Nanobody mutations against the toxin RelE

The target was the toxin RelE from Erysipelotrichales, possibly a single domain of the protein.

Target sequence: MNWDYVLTEEAKKDFKKMDGTQKQIVLAMLEKLRINPLPKFKGGYGIPLGNDTTTGNLSTYLKLKARGFGIRIVYELIEEDGISKVIVIGMREDKKVYKQAVKRIRQQKAD

Starting nanobody: DVQLVESGGGLVQPGGSLRLSCAASESKSLRGTMAWYRQGPGEQRELVAVIFRGGDPFYADSVKGRFTISRDNAKNMVYLLMSNLRPEDTAVYYCNRPSDAPWGQGTQVTVSS

Here is the predicted structure of the unmutated complex.
């Protein structure tokens, strides 16, 4: 299976804000989406997200995390196309990254 | 493993320009995310520029506005155009897919007056 990924415009802005060290960590995390973006129970790197009443519903979305660095990537796997759509790249900080993901998803659907 | 070959380095005066090239030693495509890194004497390797599959470039703050990363899919090549070079840009430059190893030999860029 040939997997790849794309960043939303908002995710590109998230990447641009990061310092050089953070950018390198994020790039290494994103390469996991090229290798295997499937959920962990299917042998991939993806951690399934769920419905959380404080942050919103992400039950069809997945995340990557870099332990020790506090970086999270939220993505949607479009398995039919072999593409992961990166929604948010952010720091783990009181669920802020997940709230941003829900907001961006709502805005994308309203357009 | 994809072996990447960097070329185009050299000695240049401050304010000068160079174009670095990156080629795969095998038929493997360079259409995905590709990056340029550099390592100066006694320094850790640092990210310089990234080009994503869609062609979107991103740069380290130290080179923004002076360097341009690009890709020619027909030739399976990635380039780094370096303009207004400074002595601080002196380093060995490497291209790679992020997280892929091993690194190539790199290409030396030396900026001196």
């Amino acid at each position: 299976m040939n997997w790849d990924y794309v960043l939303t415009e908002e995710a590109k802005k998230d990447f641009k804000k990061m310092d050089g060290t953070q950018k390198q960590i994020v790039l290494a995390m994103l390469e996991k989406l090229r290798i295997n973006p499937l959920p962990k129970f299917k042998g991939g790197y993806g951690i399934p997200l769920g419905n959380d009443t404080t942050t919103g519903n992400l039950s069809t979305y997945l995340k990557l995390k870099a332990r020790g660095f506090g970086i999270r990537i939220v993505y949607e796997l479009i398995e039919e196309d072999g593409i992961s759509k990166v929604i948010v790249i952010g720091m783990r900080e009181d669920k802020k990254v997940y709230k941003q993901a829900v907001k961006r998803i709502r805005q994308q659907k309203a357009d | 493993d994809v072996q990447l070959v960097e070329s185009g380095g050299g000695l240049v005066q401050p304010g000068g320009s160079l174009r670095l090239s990156c080629a795969a030693s095998e038929s493997k495509s360079l259409r995905g995310t590709m990056a340029w890194y550099r390592q100066g004497p006694g320094e850790q390797r640092e990210l310089v520029a990234v080009i994503f599959r869609g062609g979107d470039p991103f740069y380290a703050d130290s080179v923004k506005g002076r360097f341009t990363i690009s890709r020619d899919n027909a030739k399976n090549m990635v380039y780094l155009l370096m303009s207004n070079l400074r002595p601080e840009d002196t380093a060995v430059y490497y291209c790679n897919r992020p997280s892929d190893a091993p690194w190539g030999q790199g290409t030396q860029v030396t900026v001196s007056s």

The site on RelE combined a strand, D4 to L7, with helical residues between E9 and R34, including the hydrophobic F15 and L27 and several charged side chains. Numbering is sequential along each chain rather than by an antibody scheme. All structures and binding outcomes here were predicted by computer, and none was measured. Each trial mutated the working design, meaning the best nanobody up to that point.

Trial 1, F58W in CDR2, was predicted to be very damaging. F58 had rested against the target's K12, F15 and K16, whereas the variant could not be placed reliably. The larger ring may have been hard to accommodate in the starting arrangement.

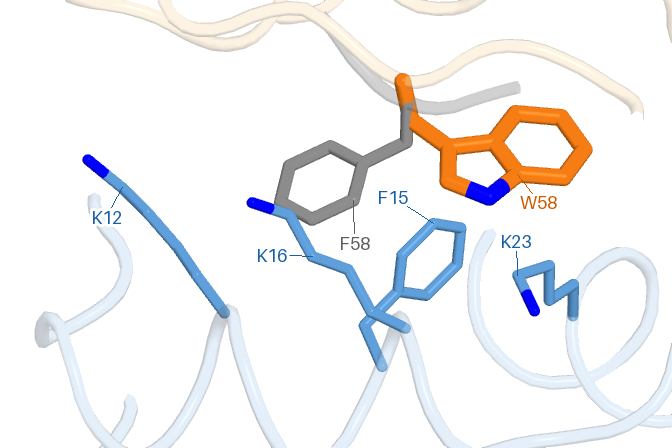
F58W near target K12, F15, K16 and K23, with the old side chain gray, the new one orange and target residues blue. These views use one predicted model apiece and draw its polar contacts as dashes; the text goes by what most predictions agree on, which may be fewer bonds.

Trial 2, P98Y in CDR3, came out far behind in the prediction. Proline had touched the target's L27 and E31, but tyrosine kept only E31. Binder S99 also left target A28, and binder D100 lost its salt bridge to target R34, suggesting that the bulky ring displaced the loop.

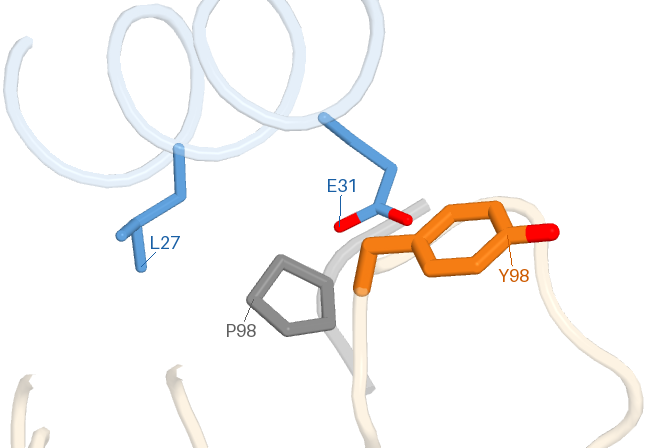
P98Y beside target L27 and E31.

Trial 3 combined V50I in CDR2 with R97W in CDR3, and the modelled interaction got much weaker. V50 had contacted target F15 and L27, and R97 had lain against target R34. With both enlarged, no dependable complex emerged, and neither mutation could be blamed individually.

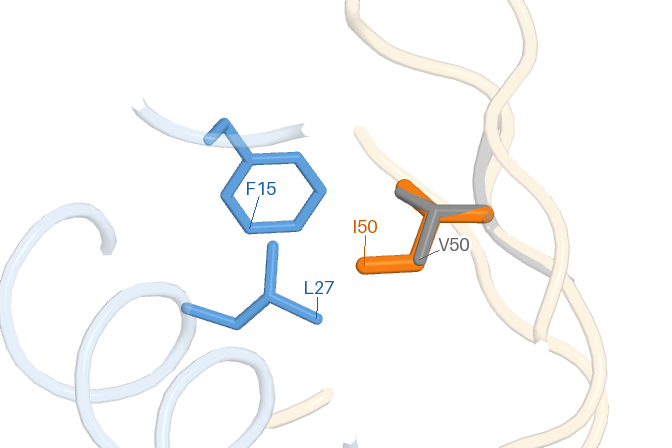
V50I overlaid on the earlier pose, with target F15 and L27.

Trial 4, R97Y, was predicted to be very harmful. Tyrosine still touched target R34 and removed a positive charge beside it, but neighboring contacts rearranged. Binder P98 lost target E31, S99 moved from target A28 to E31, and the D100 salt bridge disappeared. Any relief of repulsion apparently counted for less than the disturbance to CDR3.

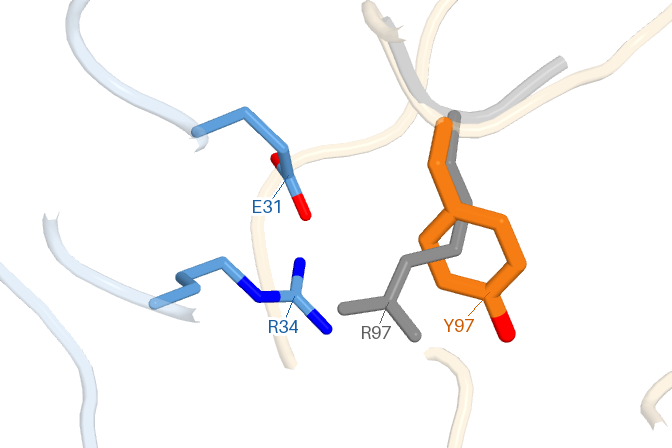
R97Y with target E31 and R34.

In trial 5, T33S in CDR1 made the modelled interaction far weaker. Threonine had hydrogen-bonded to target Y5, and although serine retained a hydroxyl, the variant had no convincing placement. Threonine's methyl group may have filled space or oriented the side chain.

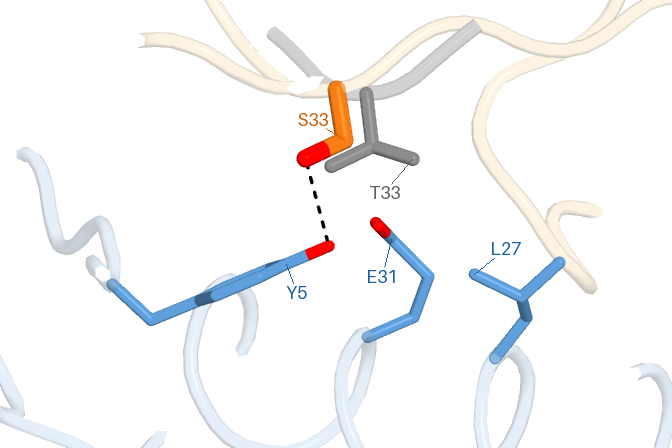
T33S among target Y5, L27 and E31.

Trial 6 paired P57A in CDR2 with D100T in CDR3 and was predicted to be advantageous. Position 57 had no stable target contact before or after, and T100 gave up the salt bridge to target R34 without replacing it. The contacts did not explain the gain. Both mutations entered the working design.

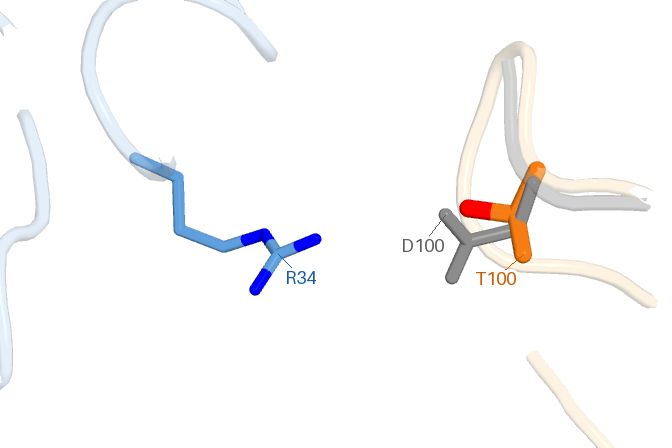
D100T and target R34.

Trial 7, F58Y with S99E in CDR3, was predicted to be tolerated, with no real gain. Y58 kept target F15 and K16 but lost K12. E99 retained target A28, reached L27 and hydrogen-bonded to Q24, while the binder's framework residue L47 lost target K23. Gains and losses may have cancelled, and neither mutation was kept.

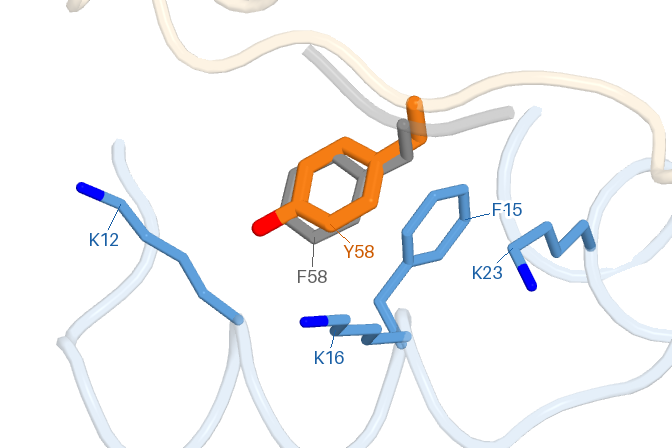
F58Y alongside target K12, F15, K16 and K23.

Trial 8, R53Y in CDR2, fell far behind in the prediction. Arginine had formed a salt bridge with D4 on the target's strand, whereas tyrosine only grazed D4, Y5 and V6. A neutral ring probably could not substitute for that charge pair.

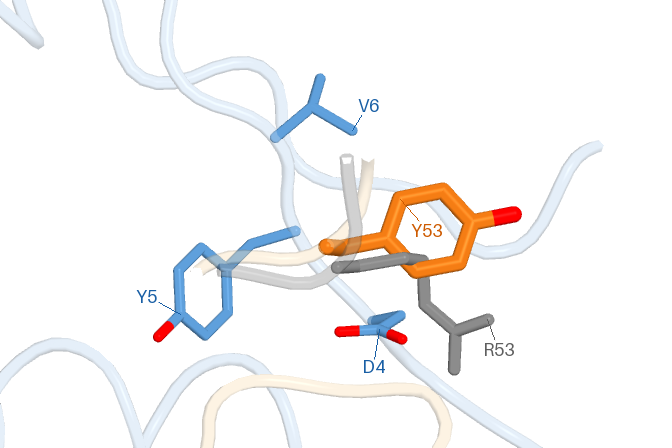
R53Y next to target D4, Y5 and V6.

Trial 9 introduced D56P and Y59Q in CDR2, a pair predicted to be strongly damaging. P56 still touched target K12 but lacked aspartate's salt bridge to it. Position 59 lost a faint contact with target K23, and binder R53 stopped packing against target D4. The missing charge or proline's rigid backbone could have contributed, though neither mutation was tested alone.

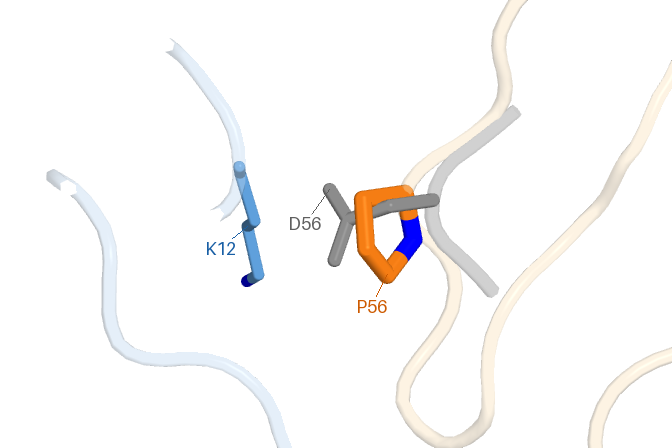
D56P with target K12.

With R53H and F58L in trial 10, the modelled interaction became much weaker. The mutations removed the arginine that paired with target D4 and the ring that lay on target K12, F15 and K16. The resulting complex was too uncertain to show new contacts.

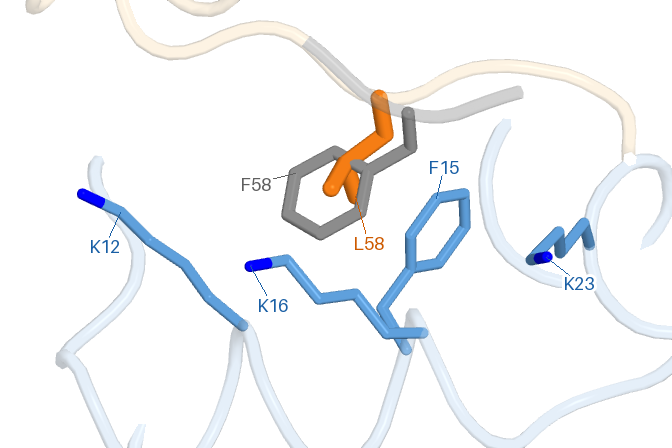
F58L near target K12, F15, K16 and K23.

Trial 11, F52Y in CDR2, was predicted to be severely harmful. F52 had nestled among the target's Y5, L7, F15 and L27, and adding one hydroxyl left no reliable binding position. This largely nonpolar patch probably had little room for a polar group.

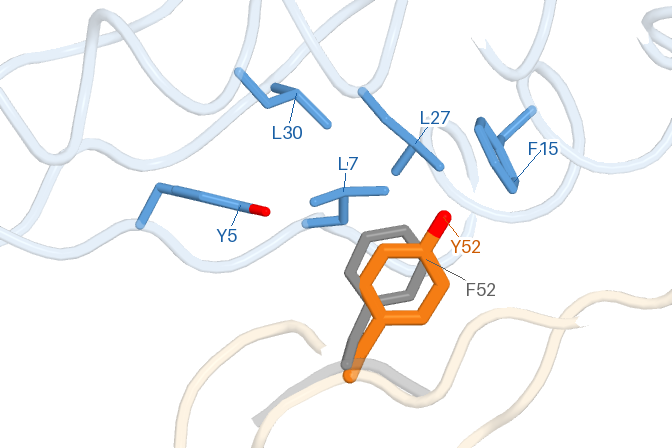
F52Y superimposed on the earlier pose, with target Y5, L7, F15, L27 and L30.

Trial 12, F52N with F58L, came out far behind in the prediction. Both phenylalanines had touched target F15, and the variant lacking them could not be positioned with confidence. Small, polar asparagine plausibly suited the hydrophobic patch poorly, but its effect was not isolated.

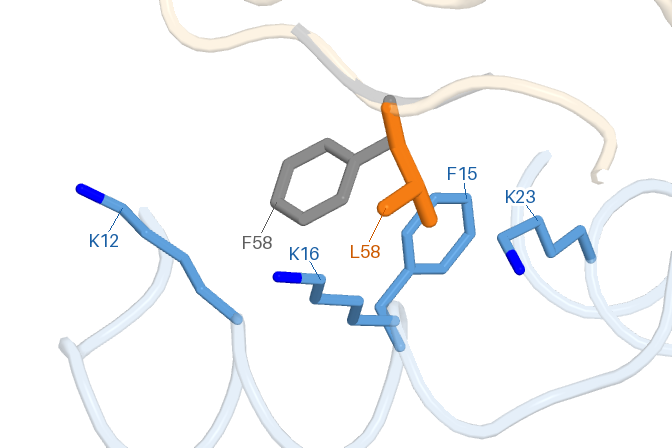
F58L laid onto the earlier pose, with target K12, F15, K16 and K23.

Trial 13, P98S, was predicted to be helpful. Serine stayed against target E31 but no longer packed against L27, and binder S99 lost its packing with target A28. Binder T33 gained a backbone hydrogen bond to target R34 and framework Y37 met target Q24, although binder D56 came near the like-charged target E9. A small, more flexible residue may have let the loop settle where tyrosine could not. P98S joined the working design.

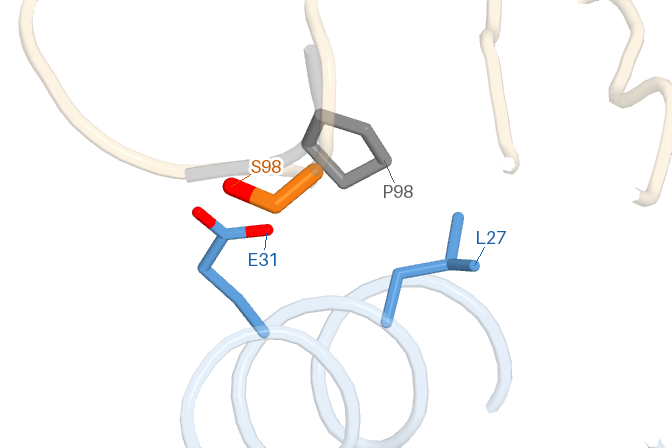
P98S beside target L27 and E31.

Trial 14 combined T33I and S98R, and the modelled interaction weakened sharply. T33 had hydrogen-bonded to target Y5 and R34, and S98 had touched target E31. The variant gave no trustworthy complex, perhaps because two larger side chains crowded this region.

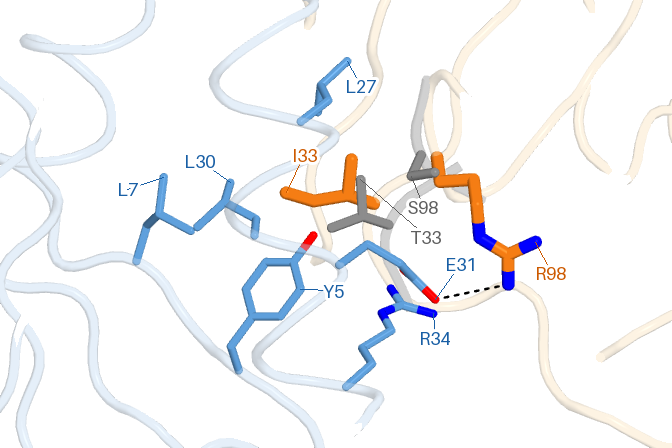
T33I and S98R among target Y5, L7, L27, L30, E31 and R34.

Trial 15, T33V with F58W, was predicted to be harmless but no better. V33 packed against target Y5 and L27 and made a backbone hydrogen bond to Y5, while W58 lay on target K16 and K23. Binder R31 and G32 reached target D4, but binder V50, F52 and S98 each lost a contact. Valine's resemblance to threonine suggested that shape mattered at 33, and the contrast with trial 1 suggested that tryptophan's cost depended on the surrounding sequence. The pair was not carried forward.

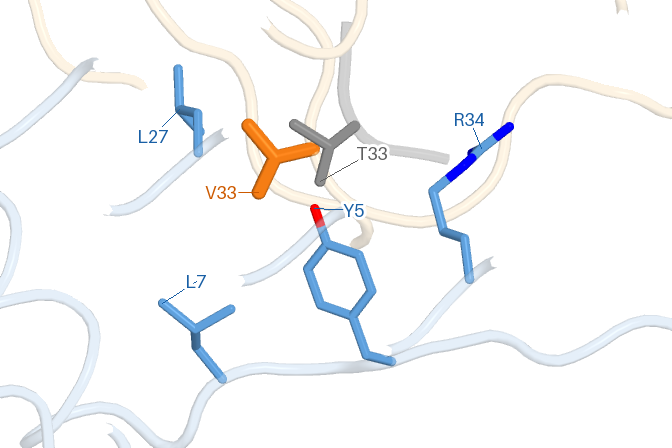
T33V with target Y5, L7, L27 and R34.

Trial 16, R97F, came out behind in the prediction. In the working design, R97 now formed a salt bridge with target E31 as well as lying against R34. Phenylalanine kept only the backbone hydrogen bond to R34. Binder L47 gained a backbone hydrogen bond to target Q24, but binder K28 approached the like-charged R34 and binder R53 lost packing with target D4. Losing the E31 pairing was a likely cost.

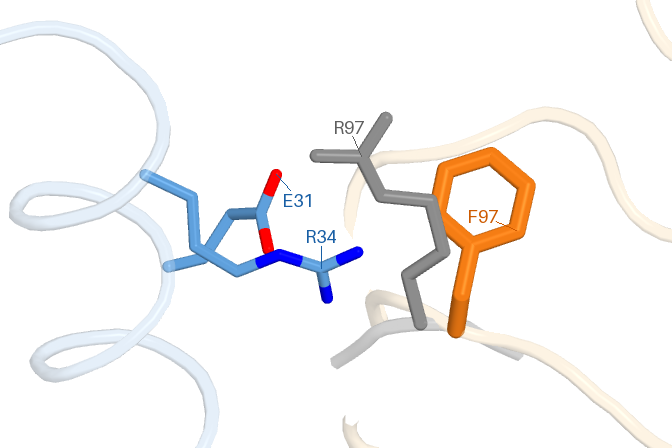
R97F near target E31 and R34.

In trial 17, L30I in CDR1 together with F58Q made the modelled interaction stronger. Binder position 30 had no consistent target contact in either form. Q58 gave up target F15, kept K16 and hydrogen-bonded to the backbone of K12, which phenylalanine's ring could not do. Binder T33, F52 and R53 gained packing with target Y5, K12 and V6 respectively, while F52 left Y5 and binder V50 left F15 and L27. The new hydrogen bond may have helped, but the credit belonged to the pair, and both were kept.

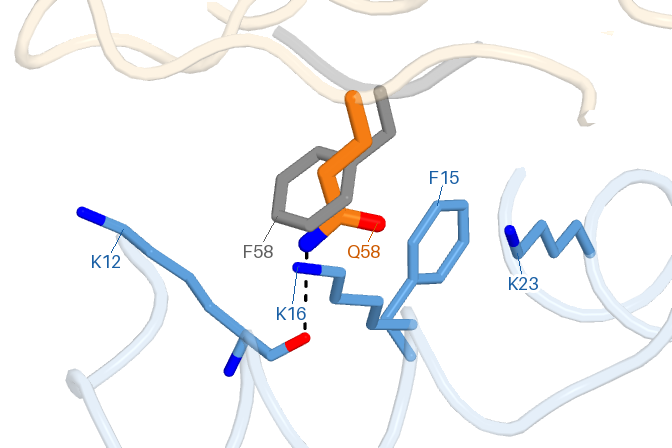
F58Q alongside target K12, F15, K16 and K23.

Trial 18, D56S with S99P, was predicted to be highly damaging. D56 had formed a salt bridge with target K12, and S99 had hydrogen-bonded to the target backbone at Q24 and A28. Serine lacks the charge and proline the donor for those bonds, which may explain why no reliable placement was found.

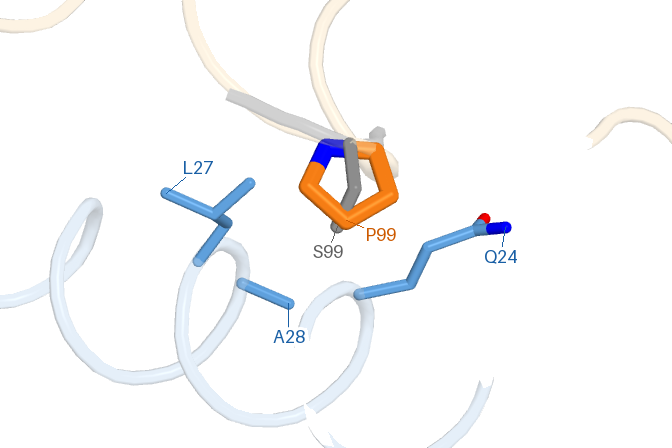
S99P overlaid on the earlier pose, with target Q24, L27 and A28.

The best design overall came from trial 17 and carried L30I, P57A, F58Q, P98S and D100T. It came out far ahead of the starting nanobody in the prediction, with a confidently modelled interface.

Final nanobody: DVQLVESGGGLVQPGGSLRLSCAASESKSIRGTMAWYRQGPGEQRELVAVIFRGGDAQYADSVKGRFTISRDNAKNMVYLLMSNLRPEDTAVYYCNRSSTAPWGQGTQVTVSS

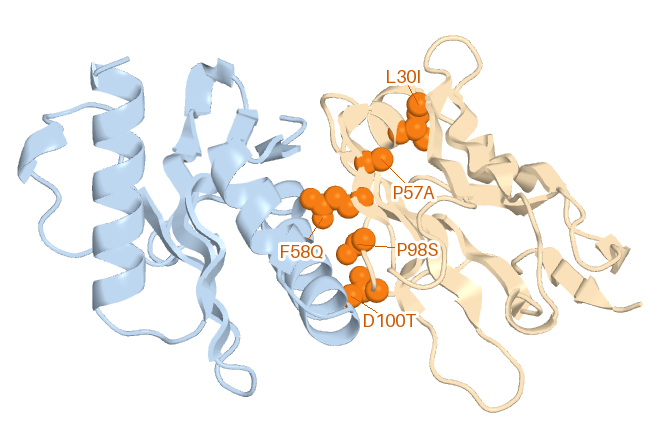
The final complex, with the target pale blue, the binder pale orange and side chains that differ from the start as orange spheres.

Overall, the predictions favored a binder with phenylalanine at 52 against the target's L7, K12 and F15, supported by three charge pairs: binder R53 with target D4, D56 with K12, and R97 with E31. The evidence for D56 came only from double mutations. They also favored a compact, branched residue at 33 against target Y5, and small polar residues in CDR3, where S98 and S99 hydrogen-bonded to the backbone of the target helix and T100 ended up against its A28. Glutamine suited position 58, at least alongside L30I, while the framework's Y37, R45 and L47 together covered target K23, Q24 and L27.

The predictions disfavored aromatic replacements for R97, despite its closeness to target R34, as well as tyrosine at 52, 53 or 98 and serine at 33. Pairs that put proline at 56 or 99 also fared poorly, and tryptophan at 58 was at best neutral, in combination with T33V.